The binder covers a mostly helical surface of the chitooligosaccharide deacetylase from Azorhizobium caulinodans, where isoleucine, leucine and tyrosine side chains lie among charged residues and beside a short stretch of loop. The binder itself is a helical miniprotein of 90 residues.

Target sequence: MSVLGQAARITQNQSSIYITFDDGPHPSVTPAVCEILREHSALATFFQIGRFAKEYPSISRQCQLDGHAIGNHTFDHPNLQDRAGEEVEYQISSAQKCLEHICGRGFVRHFRAPYGAWSTQILNVVNKIGLRPVSWSVDPRDWEAPRIENLINEILDNARPGSIILLHDGCPPDEAAMWDVRGGRAQTLAALRYVVPALQARGFALQPLP

Starting binder sequence: GAVREFRRELFRELNREVEAQFDNPDEGMVDRIADKVEEKAEEEAERMHREGRLSRRQLERIRAKLRDRKLMRSLVEALLIDVAEFRRRQ

The predicted pose of the binder on its target:
């Protein structure tokens, strides 16, 4: 089983780009992302942390109602690469149960490993549960708070048909308070407002992961 | 291409105005920067179109972008955060 870094490029004579967001839902950032996407009739995929979805279930449900896909990002966002298989299974399964309670059985079909830290144990659990493992092909590193022009350029200069773009609408547990002090994803939101219509002008459909 | 060249010029103007006004903030600063940059960037896009470097469709899309006040405010605010972060590290 391989991790998906690039999706099939062409459906119905239009190439797709898959914008994805890790580490939400967040009480203010996730709604702001959804508003920008709605303003442009664009869709995305949100890889959500189970403990945050449990805390903010209405935000997860609104993402679903807007037409976005929701993926599993573990329950607590641990680095699973060196963990025992029992903990790996717990983290993925608990998040899956939580997200399906909110969004319905069969709706959450994708998984992304925290920190991009894959292992055979993770892939075995993901396959057993029936989730599609997903990585990315464009990483502008928005979590490092780069200059906004560089963030925009990394997306627009590297986007190709089928690209999976990694952004963040939240942060790992235990960083939320510091995150608000550091501007709360202002660069990610501004970049999104710029790049969504720019990608559409290039003829890309902005779609949830298939 | 010409759209990427325009983007470079847009950010050059944004950075210039943010840096010029960073140390004297007031309630109208974000909109004042946005107004000034919009004016200069629209003039540049129009010039590029007259020179045959931008199509009419590309010019209209750039105009729509520059007139999107939510976008322009967001870019200015993000750049203010960038400058604040840089200076805090000094």
């Amino acid at each position: 089983m391989s991790v998906l870094g690039q999706a099939a490029r062409i459906t119905q004579n239009q190439s797709s780009i898959y914008i994805t967001f890790d580490d939400g839902p967040h009480p203010s950032v996730t709604p702001a992302v959804c508003e920008i996407l709605r303003e442009h009739s664009a869709l995305a995929t949100f890889f959500q942390i189970g403990r945050f979805a449990k805390e903010y279930p209405s935000i997860s449900r609104q993402c679903q109602l807007d037409g976005h896909a929701i993926g599993n990002h573990t329950f607590d966002h641990p680095n699973l690469q060196d963990r025992a298989g029992e903990e790996v299974e717990y983290q993925i399964s608990s998040a899956q149960k939580c997200l399906e309670h909110i969004c319905g059985r069969g709706f959450v079909r994708h998984f992304r490993a925290p920190y991009g830290a894959w292992s055979t144990q993770i892939l075995n659990v993901v396959n057993k549960i029936g989730l599609r493992p997903v990585s990315w092909s464009v990483d502008p590193r928005d979590w490092e708070a780069p200059r906004i022009e560089n963030l925009i350029n990394e997306i627009l200069d590297n986007a190709r048909p089928g690209s999976i773009i990694l952004l963040h609408d939240g942060c790992p547990p235990d960083e939320a308070a510091m995150w608000d002090v550091r501007g709360g994803r202002a660069q990610t939101l501004a970049a999104l407002r710029y790049v969504v219509p720019a990608l559409q002008a290039r003829g890309f459909a902005l779609q949830p992961l298939p | 291409g010409a759209v990427r060249e325009f983007r470079r010029e847009l950010f050059r103007e944004l950075n210039r105005e943010v840096e010029a006004q960073f140390d004297n903030p007031d309630e109208g600063m974000v909109d004042r920067i946005a107004d000034k940059v919009e004016e200069k960037a629209e003039e540049e896009a129009e010039r590029m179109h007259r020179e045959g470097r931008l199509s009419r469709r590309q010019l209209e899309r750039i105009r729509a972008k520059l007139r999107d006040r939510k976008l322009m405010r967001s870019l200015v605010e993000a750049l203010l955060i960038d400058v604040a972060e840089f200076r805090r590290r000094q």

All structures and outcomes are computed rather than measured, with each change in binding reflecting how a structure prediction model rates the variant's interface. Every variant is made from, and compared with, the best design so far, called the template. Mutated positions always belong to the binder.

The first mutation is A to D at position 78, in helix 4, where alanine rests against target I148 and Q187. The modelled interface deteriorates sharply. The binder can no longer be placed with confidence, so its new contacts are unknown, but a carboxylate is probably hard to accommodate so close to the nonpolar I148.

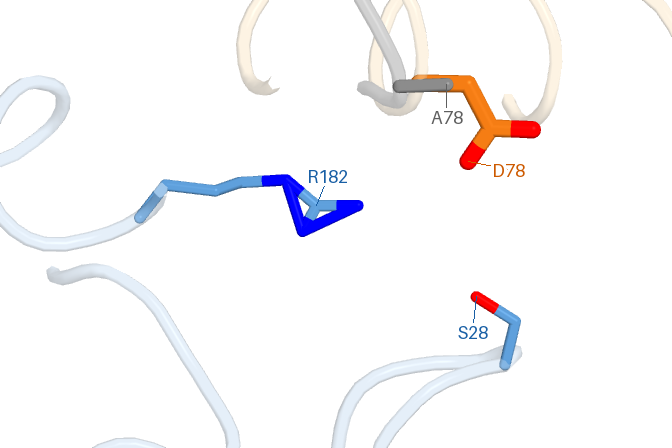
A to D at position 78 is shown with the old binder laid onto the new pose, the old side chain gray, the new one orange, and target S28 and R182 blue. Each close-up shows one of several predicted models, with close polar atoms joined by dashes; the text counts only contacts that most of the models share.

A turn further along, I to Y at position 81 replaces a residue that only grazes target A186 and Q187. The modelled interface probably deteriorates, and isoleucine stays. The tyrosine lies against target R182 and Q187 and hydrogen-bonds to the R182 backbone, contacts that do not explain a decline.

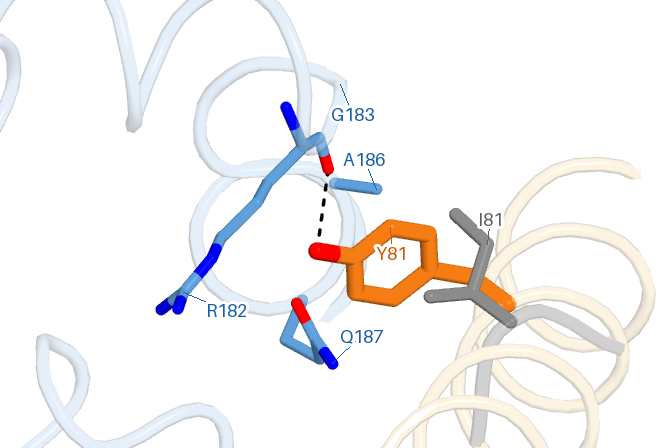
I to Y at position 81 is shown beside target R182, G183, A186 and Q187.

In helix 3, K to M at position 65 alters a side chain that leans on target Y194. The modelled interface improves, and this variant becomes the template. Methionine keeps the contact, and its flexible, uncharged chain plausibly suits the aromatic ring better. Binder R7 also ceases to sit near the like charge of target R202, which may contribute.

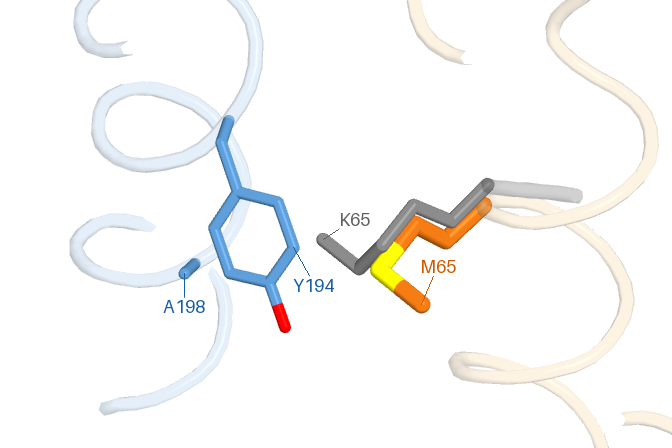
K to M at position 65 appears with target Y194 and A198.

The next variant carries F to E at position 86, in helix 4, where phenylalanine has no consistent partner on the target. A large improvement in the modelled interface follows, and the mutation joins M65 in the template. The glutamate forms a salt bridge with R147 in the target loop, apparently turning an idle position into an electrostatic anchor.

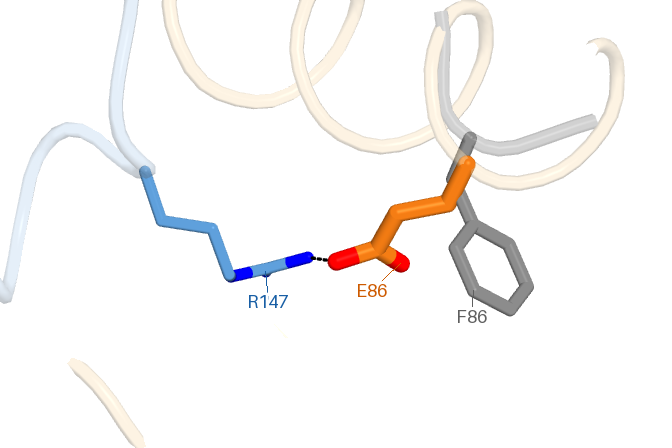
F to E at position 86 is drawn with target R147.

Nearby, R to N at position 88 removes an arginine that merely brushes target V181. The modelled interface is essentially unchanged, and the template keeps arginine. Asparagine makes no lasting contact, suggesting that this peripheral site contributes little.

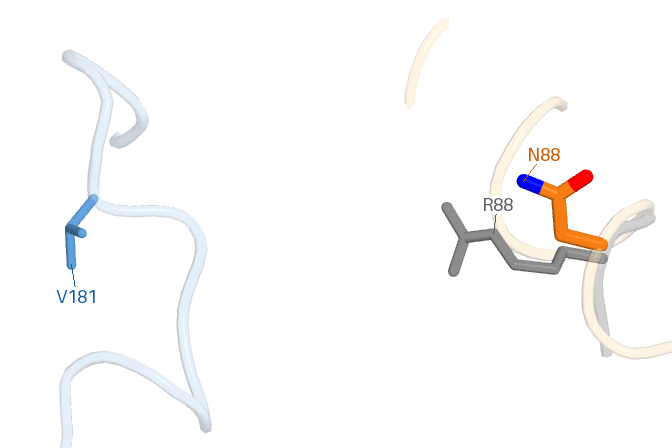
R to N at position 88 is shown with target V181.

Back in helix 3, R to N at position 61 replaces an arginine that touches target A201 and hydrogen-bonds to its backbone. The modelled interface improves slightly, and N61 is carried forward. Asparagine still touches A201 but lacks the hydrogen bond, so the contacts leave the small gain unexplained.

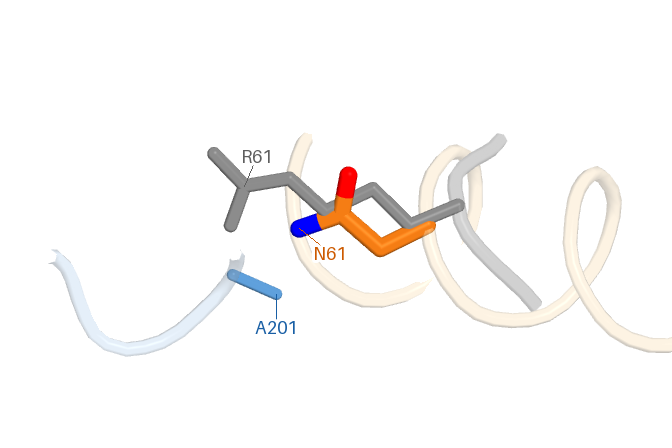
R to N at position 61 appears beside target A201.

D to E at position 82 lengthens a helix 4 residue that lies against target R147 and hydrogen-bonds to Q187 and the I148 backbone. The modelled interface holds steady, and aspartate is retained. Glutamate preserves the R147 and I148 contacts but loses the bond to Q187. Binder N15 loses its bond to target R147, and binder A78 its contact with I148, while a new salt bridge between binder E85 and target R182 may compensate.

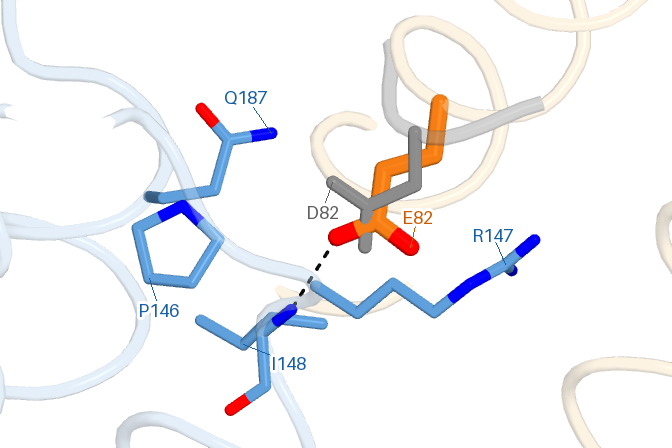
D to E at position 82 is drawn with target P146, R147, I148 and Q187.

Earlier in the same helix, L to P at position 71 changes a residue nestled against target R193 and Y194. The modelled interface deteriorates slightly, so leucine remains. Proline keeps only R193 and is generally a poor fit for a helix. The cost may be softened because binder L10 and M72 now reach Y194, and binder S74 hydrogen-bonds to R193.

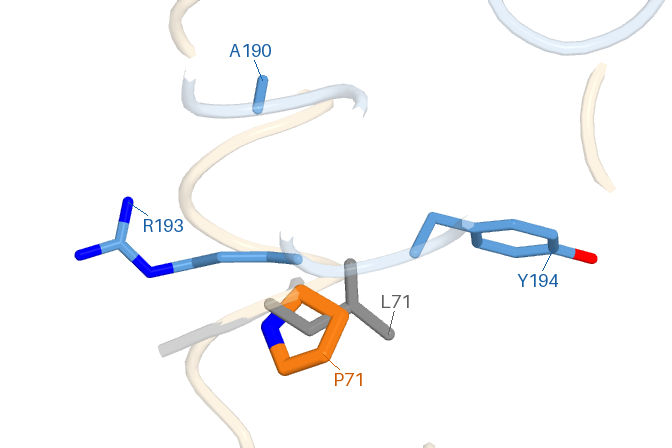
L to P at position 71 is shown with target A190, R193 and Y194.

Next door, K to Y at position 70 replaces a lysine that forms a salt bridge with target E39 and lies along R193. Here the modelled interface deteriorates, and the mutation is set aside. Tyrosine maintains the R193 contact but has no positive charge to offer E39, a likely reason for the decline. Binder L75 and N61 also lose touch with target Y194 and A201, respectively.

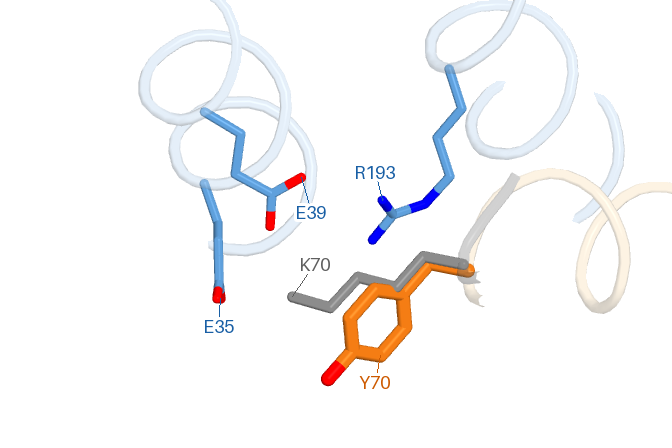
K to Y at position 70 appears with target E35, E39 and R193.

L to W at position 75 enlarges another helix 4 residue, one that sits against target Y194. The modelled interface deteriorates, leaving the template as it is. Tryptophan reaches target I148, I152, A190 and Y194 and hydrogen-bonds to the A190 backbone. However, binder R7 changes partners, giving up target L156 and its salt bridge to D157. The bulky ring seems to gain its contacts at the expense of the arrangement along helix 1.

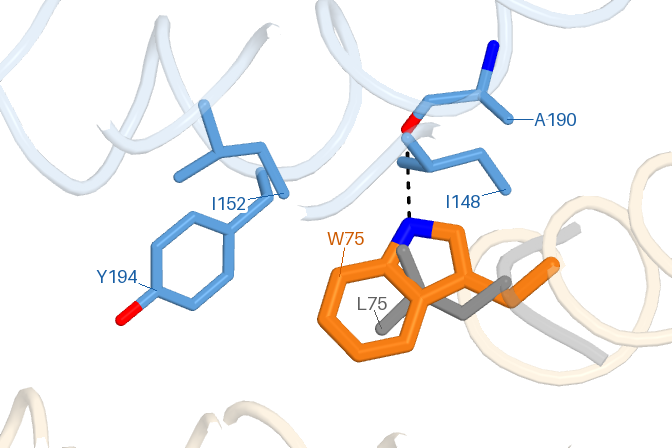
L to W at position 75 is drawn among target I148, I152, A190 and Y194.

In helix 2, E to L at position 44 affects a residue with no regular contact with the target. There is no appreciable change in the modelled interface, and the mutation is not kept. Leucine is likewise out of reach of the target, which presumably accounts for the indifference.

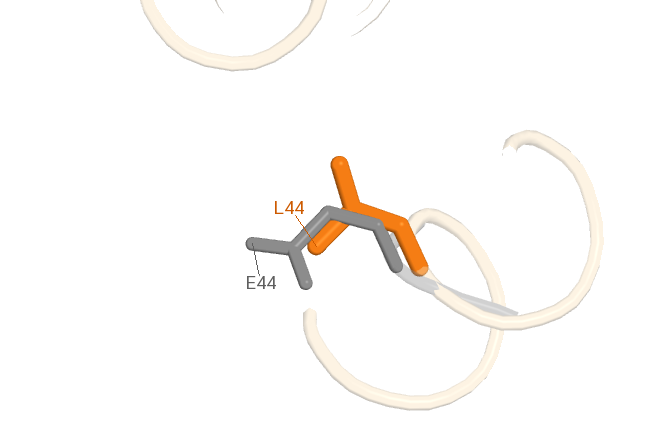
E to L at position 44 is shown with no target residue near enough to draw.

K to R at position 70 revisits the lysine that pairs with target E39 and touches R193. The modelled interface stays about level, and lysine is retained. Arginine preserves both contacts, although its charge lies close to that of R193. Together with the tyrosine variant, this suggests that a positive partner for E39 matters more than the exact side chain.

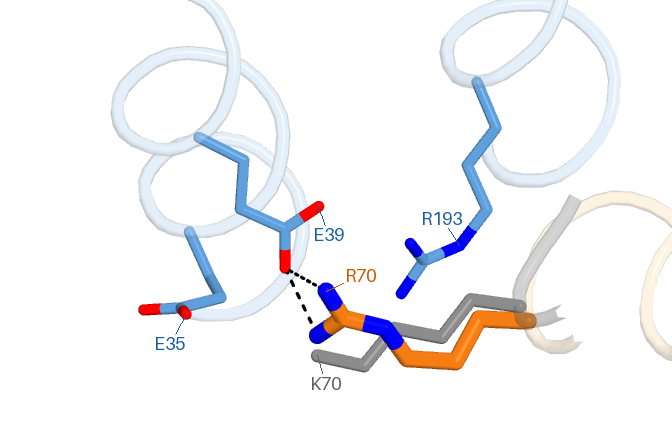
K to R at position 70 appears with target E35, E39 and R193.

M to Y at position 65 exchanges the methionine resting on target Y194 for an aromatic residue. The result is a deterioration of the modelled interface, and methionine stays. Tyrosine contacts target Y194, P197 and A198 and hydrogen-bonds to the backbones of Y194 and A198, while binder N61 parts from target A201. Across lysine, methionine and tyrosine, the site appears to prefer a side chain that is both uncharged and pliable.

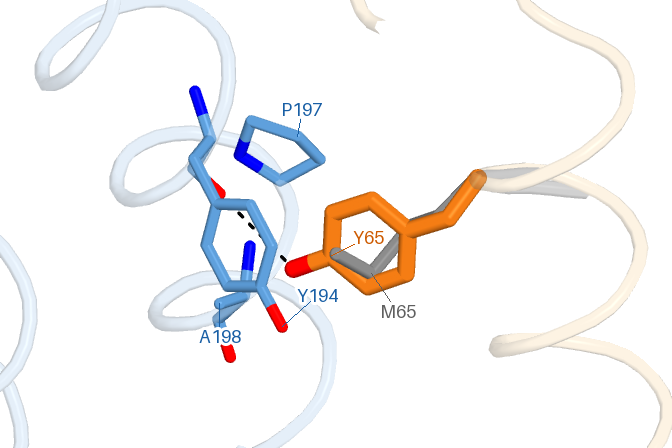
M to Y at position 65 is drawn with target Y194, P197 and A198.

In helix 1, F to H at position 11 alters a ring that presses against target E149 and I152. The modelled interface deteriorates greatly, and the template keeps phenylalanine. Histidine touches and hydrogen-bonds to E149 but loses I152. The binder also shifts, and its R7 and M65 come away from target Y194. A smaller, more polar ring probably cannot supply the hydrophobic contact that holds this helix in place.

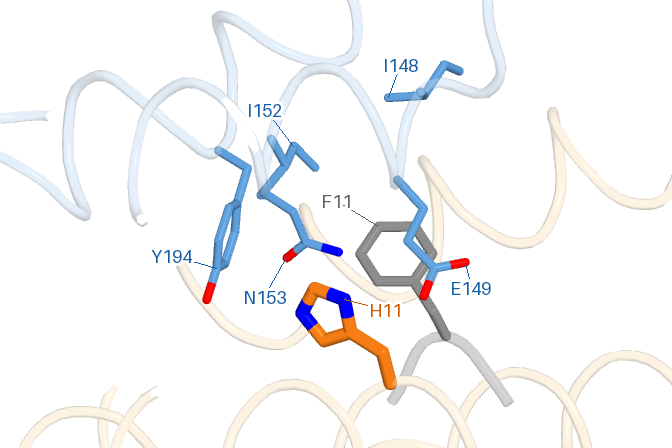
F to H at position 11 is shown with target I148, E149, I152, N153 and Y194.

One turn away, R to F at position 7 replaces an arginine that forms a salt bridge with target D157, hydrogen-bonds to N153 and lies across L156 and Y194. The modelled interface deteriorates severely, and arginine is kept. No reliable placement emerges for this variant. Phenylalanine can provide neither the charge nor the hydrogen bond, which is the likely cause.

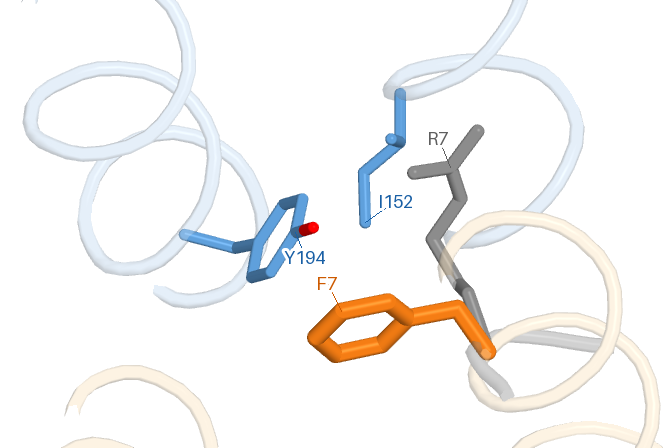
R to F at position 7 is shown with target I152 and Y194, the old binder being laid onto the new pose.

The best design overall combines K to M at position 65, F to E at position 86 and R to N at position 61. Its modelled interface is greatly improved over that of the starting binder and is predicted with confidence.

Final binder sequence: GAVREFRRELFRELNREVEAQFDNPDEGMVDRIADKVEEKAEEEAERMHREGRLSRRQLENIRAMLRDRKLMRSLVEALLIDVAEERRRQ

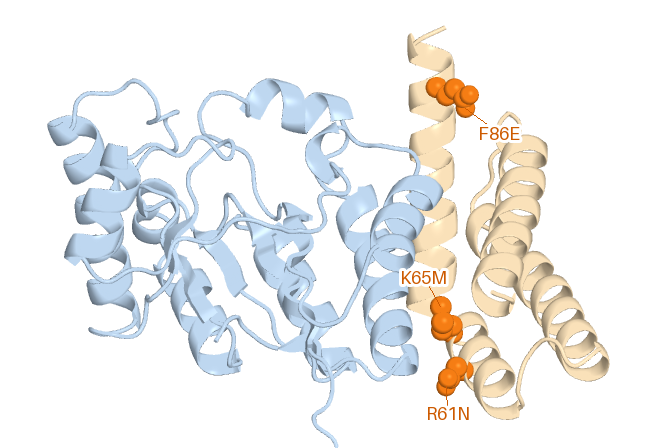
The whole final complex is shown with the target pale blue, the binder pale orange, and side chains that differ from the start as orange spheres.

Against this target, the predictions favor a nonpolar centre bordered by complementary charges. In the centre, they favor phenylalanine at binder position 11 against target I152, a small alanine at 78 against I148, and methionine at 65 with leucines at 71 and 75 around Y194. At the border, they favor arginine at binder position 7 for target N153 and D157, lysine or arginine at 70 for E39, either acidic residue at 82 for the I148 backbone, and glutamate at 86 for R147. Asparagine is marginally preferred at 61, while positions 44 and 88 tolerate the mutations tried.

The predictions most strongly disfavor aspartate at binder position 78, a polar ring at 11 and phenylalanine in place of the arginine at 7. They also weigh against losing the charge at 70, against bulky aromatics at 65 and 75 even when these touch more of the target, and mildly against proline at 71.